Engineer: What is the target?

Analyst: Ferrous iron transport protein A from a Nitrososphaeria archaeon. The site spans strands, loops and helices, mixing hydrophobic side chains with lysines and an arginine. Every structure and binding effect here is computed, not measured.

Engineer: The target sequence is: MVERSMDYDAGSKPLNVYPLSIIEEGKTVKIVKIVGGRGLVRRLYEIGLLPGAEIQVLRNSKHGPVIIRNSLSGTFSLGFGVAKKIMVEVMQ

The starting antibody Fv is: VH: EVQLVESGGGLVQPGGSLRLSCAASGFTSDFDMIHWVRQAPGKGLEWVGAIFWDDGDTNYADSVKGRFTISADTSKNTAYLQMNSLRAEDTAVYYCARSPIPPNGGSLDYWGQGTLVTVSS VL: DIQMTQSPSSLSASVGDRVTITCRASQVIIYLLAWYQQKPGKAPKLLIYAASRLQSGVPSRFSGSGSGTDFTLTISSLQPEDFATYYCQQDYTTPYTFGQGTKVEIK

In silico complex, binder last:
């Protein structure tokens, strides 16, 4: 019996969730969660970086600050240590 | 393969201190977290806190904040839970568990066997 | 803190039955919900992560569904080895709280 594979074709495929620190320049991503203490979470929320927010990666050298644009709150520089704790999904 | 082994549990009096160890091996990512989770006898699971393996950043449940400290010594592949000012309600089996950051997003996919801490007069 | 409420607290079922356990979060956690199985005297074992994704090595009779605040673990055909207590956990924000557990007893 061969169902066309695919109401569940990639049942074990990995989540499409990555640290912001590895996202290529030009990509638009959606924040899924922030993995950190309450202080980090609060500071990021204050600048509009909260779950559900869409951001564009403007620059990422993969070893220094990540420059992002949040369409609602502007452009921000995030240190690499902060960016690695922001989990995002890549948008199409 | 990730393996976790807890040690250091035992009997301690109220107000006392105890340090638990979590010997870890097989980490494949710089982004792993080690969590401590406890379970009182006959009760459910309670998250205690966690540490980022690579930079030592920590988070704690309110019930233990100020009394418990999580640390790691990556040269020994070991995380620690320092428990101070112990109370009877801290009596539990203490587990360490790992979450990989990507791709799993924080779920606890590997657990140690647990170590029992009894706080009793 | 986000409270996780499981229902029922316990249930009894026969081998072959379909078993459904629910978990409700006190606030939206999108899909950041895991399910664990714990047998007596053993550490918990991850079954489901991200609400619906099956962990490697877990039998396909286990499935998860839901998003937002309401989540379900389903065992499609209960087996004798499924006698255990099941826990949900949100991993949306610290503290990463667990539900109180659901004990599944096999008749």
């Amino acid at each position: 019996m061969v169902e066309r594979s695919m109401d569940y074709d990639a049942g074990s495929k990995p989540l499409n969730v990555y640290p912001l620190s590895i996202i290529e320049e030009g990509k638009t991503v959606k924040i899924v969660k922030i993995v950190g203490g309450r202080g980090l979470v609060r500071r990021l929320y204050e600048i509009g970086l909260l779950p559900g927010a869409e951001i564009q990666v403007l620059r990422n050298s993969k070893h220094g600050p990540v420059i992002i644009r949040n369409s609602l709150s502007g452009t921000f520089s995030l240190g690499f240590g902060v960016a690695k704790k922001i989990m995002v999904e890549v948008m199409q | 393969e990730v393996q976790l082994v807890e040690s250091g549990g035992g009997l301690v009096q109220p107000g006392g201190s105890l340090r638990l160890s979590c010997a870890a091996s097989g980490f494949t990512s710089d982004f792993d977290m080690i969590h401590w989770v406890r379970q009182a006898p006959g009760k459910g699971l309670e998250w205690v806190g966690a540490i980022f393996w690579d930079d030592g950043d920590t988070n704690y449940a309110d019930s233990v904040k100020g009394r418990f400290t999580i640390s790691a010594d990556t040269s020994k592949n070991t995380a620690y839970l320092q428990m101070n000012s112990l109370r009877a309600e801290d009596t539990a089996v203490y587990y360490c568990a790992r979450s990989p950051i990507p791709p799993n997003g924080g779920s606890l996919d590997y657990w140690g066997q647990g170590t029992l801490v009894t706080v009793s007069s | 803190d986000i409270q996780m409420t499981q229902s029922p607290s316990s249930l009894s079922a026969s081998v072959g039955d379909r078993v459904t356990i629910t978990c409700r979060a006190s606030q939206v956690i999108i899909y950041l919900l895991a399910w664990y199985q714990q047998k007596p005297g053993k550490a918990p074992k991850l079954l489901i992560y991200a609400a619906s994704r099956l962990q490697s090595g877990v039998p396909s009779r286990f499935s998860g569904s839901g998003s937002g605040t309401d989540f379900t673990l389903t065992i499609s055909s209960l087996q004798p080895e499924d006698f255990a207590t099941y826990y949900c956990q949100q991993d949306y924000t610290t503290p990463y709280t667990f539900g109180q557990g659901t004990k599944v007893e096999i008749k």

Numbering is sequential along each chain. H: and L: mark the heavy and light chains, and unprefixed residues are the target's. What would you expect L to K at position L:32 to do to binding?

Analyst: Probably weaken it greatly. L:L32, in CDR-L1, packs against V32 and K33, whereas the mutant has no reliable pose. Lysine likely puts an unwelcome positive charge beside K33.

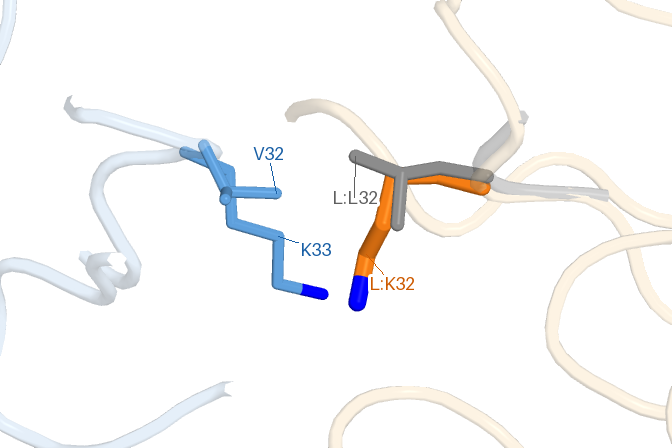
L to K at position L:32 near V32 and K33, overlaid on the earlier pose, with the old side chain gray, the new orange and target residues blue. Each close-up shows one of several predicted models, with close polar atoms joined by dashes; the description keeps to bonds found in a majority of the models.

Engineer: Does affinity stay intact with D to K at H:55, L to R at L:32 and P to F at L:95?

Analyst: No, predicted affinity drops sharply, and the placement becomes uncertain. H:D55, in CDR-H2, forms salt bridges with K84 and K85, so lysine there could repel both, as arginine at L:32 could repel K33. L:P95, in CDR-L3, has no stable contact to lose. The three effects cannot be separated.

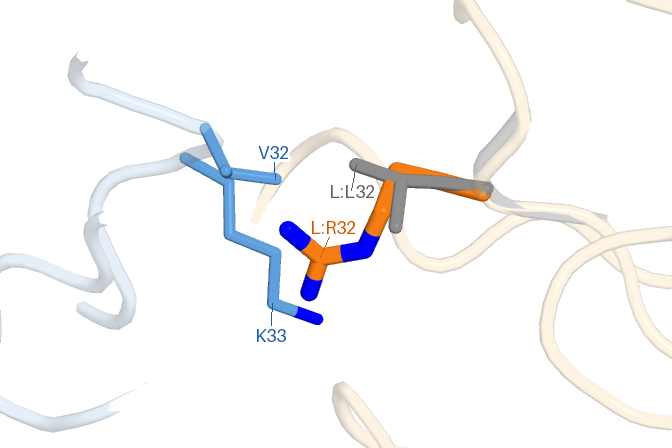
L to R at L:32 with V32 and K33, overlaid on the earlier pose.

Engineer: Would R to I at L:53 mature affinity?

Analyst: No, predicted affinity stays about flat, so the change is not kept. L:R53, in CDR-L2, hydrogen-bonds to the K13 backbone and rests on L15. Isoleucine only grazes G11 and L15, suggesting those arginine contacts are dispensable.

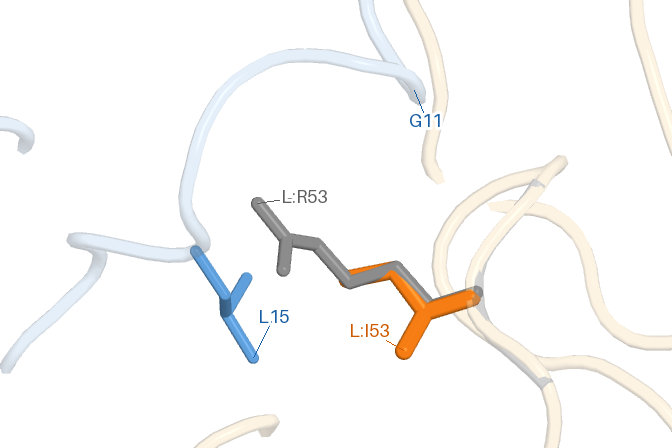
R to I at L:53 with G11 and L15, the old binder overlaid on the new pose.

Engineer: What should D to N at H:57 do to binding?

Analyst: Probably weaken it severely. H:D57, in CDR-H2, makes a salt bridge with K85, and the mutant has no dependable pose. Asparagine is similar in size but neutral, so the charge appears to be what matters.

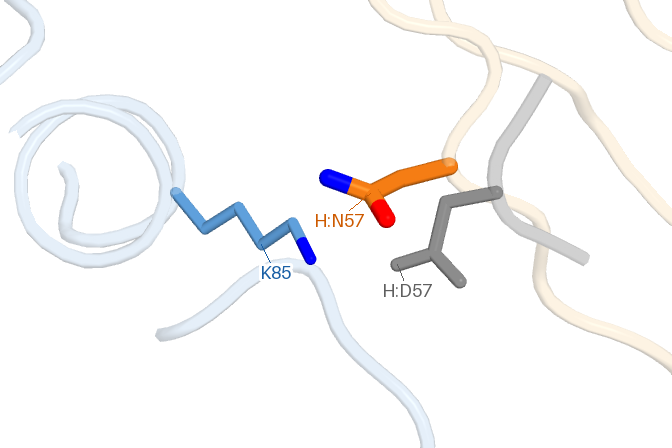
D to N at H:57 beside K85.

Engineer: Does affinity survive F to R at H:52, N to S at H:59 and L to G at L:32?

Analyst: No, it is predicted to fall steeply, with no trustworthy pose. In CDR-H2, H:F52 lies against V35 and K85, and H:N59 hydrogen-bonds to the G37 backbone. Arginine might repel K85, serine might fall short of G37, and glycine has no side chain to cover V32. Any could contribute.

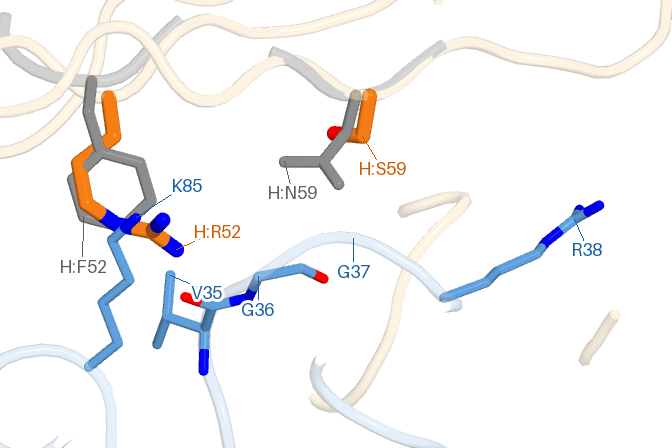
F to R at H:52 and N to S at H:59 with V35, G37 and K85, overlaid on the earlier pose.

Engineer: Is Y to L at L:31 an affinity-maturing change?

Analyst: No, it badly erodes predicted affinity and leaves the pose unresolved. L:Y31, in CDR-L1, hydrogen-bonds to E89. Leucine lacks both the hydroxyl and the aromatic ring, and either loss might matter.

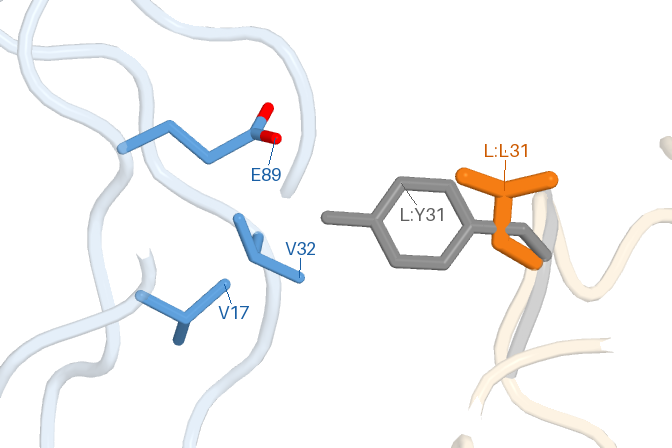
Y to L at L:31 with V17, V32 and E89, overlaid on the earlier pose.

Engineer: What do you expect from L to F at L:32?

Analyst: Probably stronger binding, and this mutant becomes the current lead. Phenylalanine covers V32 and K33 as leucine does, while the pose shifts and L:Y92 gains packing against K33. A broad, uncharged ring plausibly suits valine and the hydrocarbon stem of lysine.

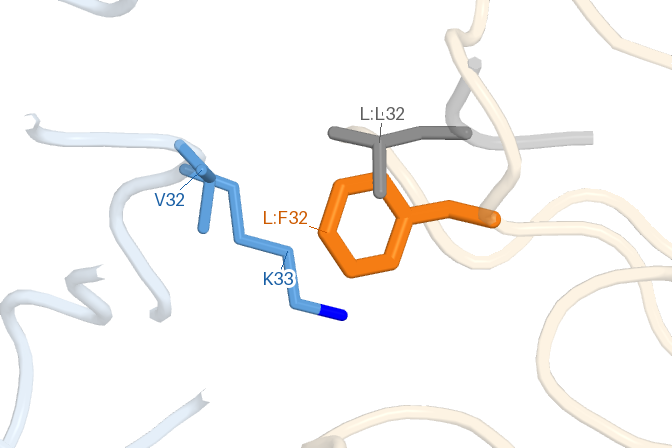
L to F at L:32 with V32 and K33.

Engineer: Does Y to R at L:92 leave the current lead's affinity intact?

Analyst: No, predicted affinity drops, so tyrosine stays. This CDR-L3 position trades its packing on K33 for a hydrogen bond to the V32 backbone. The pose moves, and H:N59 loses its bond to G37. Again, positive charge seems unsuited to the neighborhood of K33.

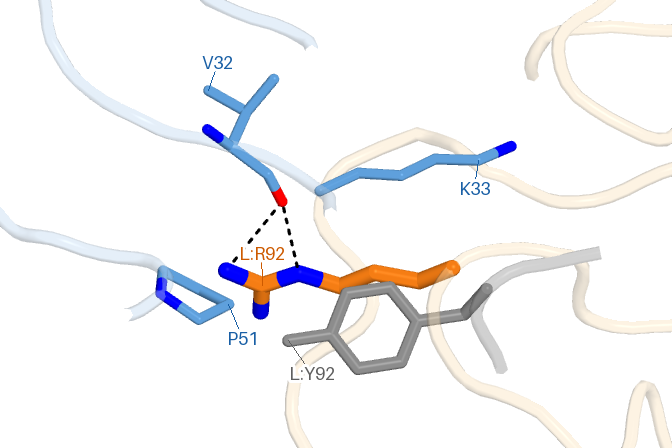
Y to R at L:92 with V32, K33 and P51.

Engineer: Would D to T at H:55 mature affinity?

Analyst: No, it erodes predicted affinity. In the current lead, H:D55 pairs with K85, whereas threonine makes no lasting contact. Losing that charge attraction is the likely cost.

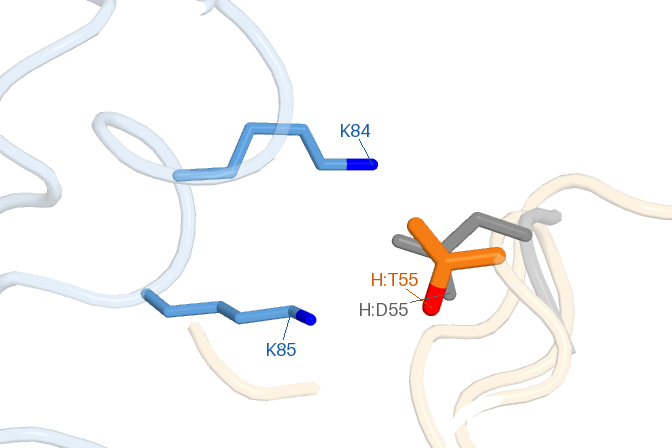
D to T at H:55 with K84 and K85.

Engineer: What would F to A at H:52 with Y to M at L:31 do?

Analyst: Probably weaken binding greatly, and no convincing pose emerges. Alanine removes the ring lying on V35 and K85, and methionine cannot reproduce tyrosine's bond to E89. Both positions may prefer aromatics, but this mutant isolates neither.

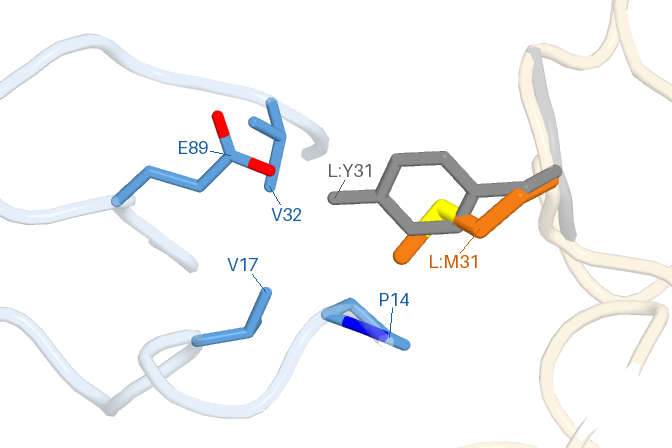
Y to M at L:31 with V17, V32 and E89, overlaid on the earlier pose.

Engineer: Is affinity unchanged by P to R at H:103?

Analyst: No, it actually increases in the prediction, making this the current lead. In CDR-H3, proline just brushes V17, and arginine just brushes L15. The pose shifts, but these contacts do not explain the gain.

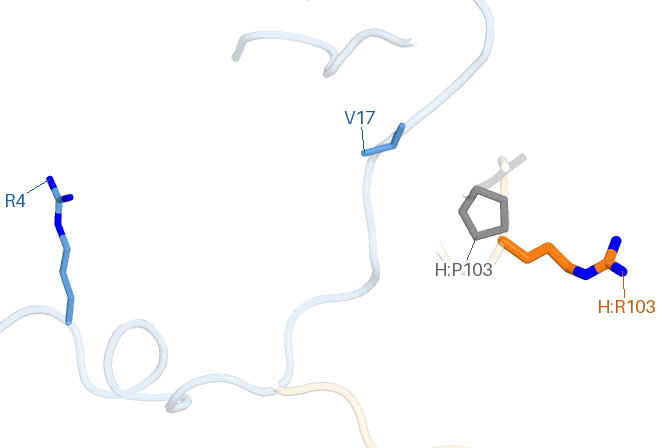
P to R at H:103 with R4 and V17.

Engineer: Would F to W at H:52 with T to S at L:94 count as affinity maturation?

Analyst: Yes, predicted affinity improves, and both changes enter the current lead. H:F52 by now packs only against K85, while the larger tryptophan spans V35, K84 and K85. L:94, in CDR-L3, skims G36 with either residue. As the pose adjusts, L:D91 gains a salt bridge with K33 and H:N59 loses its G37 hydrogen bond. The wider ring is a plausible cause, though serine's share is unknown.

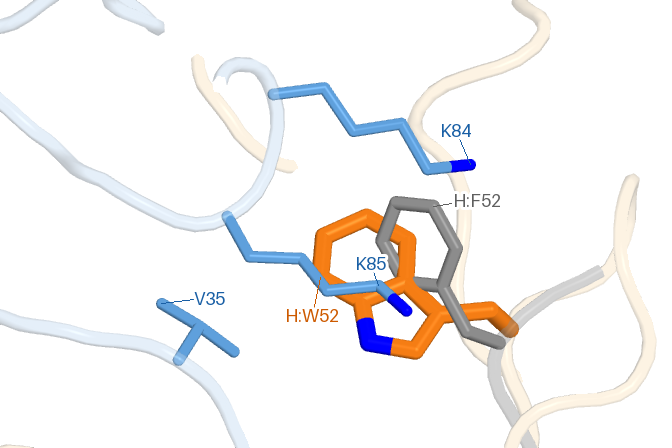
F to W at H:52 with V35, K84 and K85.

Engineer: What do you expect G to L at H:105 to do?

Analyst: Probably next to nothing, so the current lead stands. This CDR-H3 position keeps its backbone hydrogen bond to K33 and adds packing on L15 and V17, while H:D30 gains a backbone hydrogen bond to K84. However, H:D55 loses a salt bridge it has with K84 in the current lead, H:D57 stops packing on K85, and L:Y31 loses its E89 bond. Gains and losses may cancel.

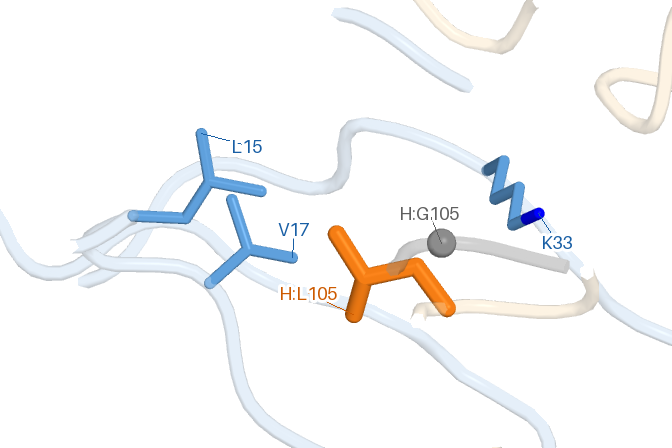
G to L at H:105 with L15, V17 and K33.

Engineer: Does affinity hold steady with F to Y at H:31, P to I at H:102 and G to L at H:105 together?

Analyst: No, it is predicted to rise, and all three join the current lead. In CDR-H1, H:Y31 retains packing on P19, F80 and K84, gives up I22, and adds a hydrogen bond to S21, as its hydroxyl allows. H:I102, in CDR-H3, sits on P19 as proline does. H:L105 again reaches L15 and V17, with the same gains and losses elsewhere, and H:W52 now also hydrogen-bonds to the V35 backbone.

Since leucine alone makes little difference, the benefit presumably needs one or both of the other changes. The E89 bond is lost here too, so it may not be the whole reason tyrosine suits L:31.

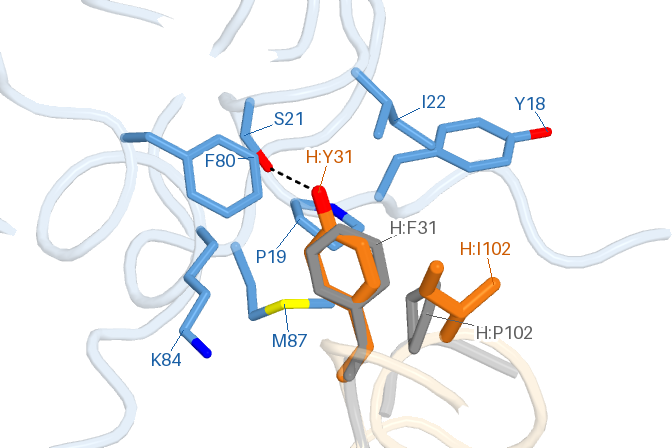
F to Y at H:31 and P to I at H:102 with P19, S21, I22, F80 and K84.

Engineer: Would I to L at H:34 mature affinity?

Analyst: No, predicted affinity is essentially level, and isoleucine stays. Neither residue at this CDR-H1 position makes sustained contact with the target.

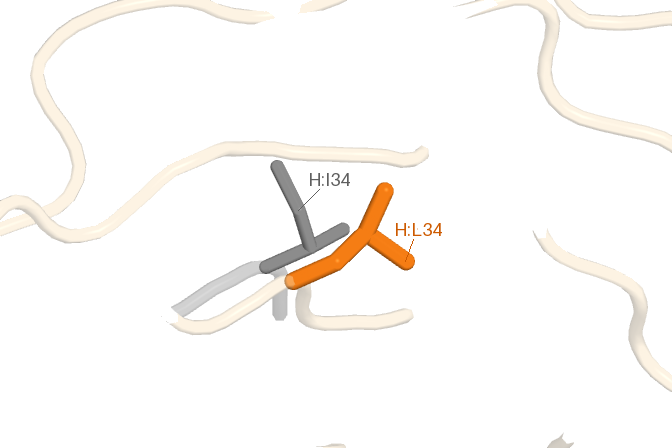
I to L at H:34, with no target residue close enough to draw.

Engineer: Which design is best overall?

Analyst: The one carrying H:Y31, H:W52, H:I102, H:R103, H:L105, L:F32 and L:S94. It is predicted to bind far better than the start, with a confidently modelled interface.

Its sequence is: VH: EVQLVESGGGLVQPGGSLRLSCAASGFTSDYDMIHWVRQAPGKGLEWVGAIWWDDGDTNYADSVKGRFTISADTSKNTAYLQMNSLRAEDTAVYYCARSPIIRNLGSLDYWGQGTLVTVSS VL: DIQMTQSPSSLSASVGDRVTITCRASQVIIYFLAWYQQKPGKAPKLLIYAASRLQSGVPSRFSGSGSGTDFTLTISSLQPEDFATYYCQQDYTSPYTFGQGTKVEIK

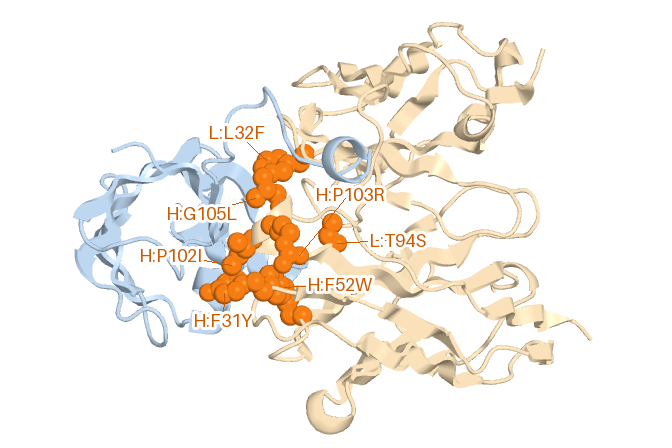
The final complex, with the target pale blue, the binder pale orange and side chains that differ from the start as orange spheres.

Engineer: So what does this target want from a binder?

Analyst: The predictions favor acidic side chains facing its lysines. H:D55 and H:D57 pair with K85, and neutralizing either weakens predicted binding. H:D54 with K84, L:D91 with K33, and the framework residues H:D62 and L:D1 with R38 fit that pattern, though none is tested separately.

They also favor aromatic rings over hydrophobic patches and lysine stems: L:F32 on V32 and K33, L:Y92 on K33, and tyrosine retained at L:31. H:W52 across V35, K84 and K85, and H:Y31 on P19, F80 and K84 are supported only in combination with other changes. In CDR-H3, aliphatic H:I101, H:I102 and H:L105 cover M87, P19, L15 and V17, although added contact alone need not help.

The predictions argue against positive charge near K33, and more tentatively near K84 and K85, and against stripping the rings from H:52 or L:31. Positive charge is not unwelcome everywhere, since arginine is favored at H:103, at the edge of the interface.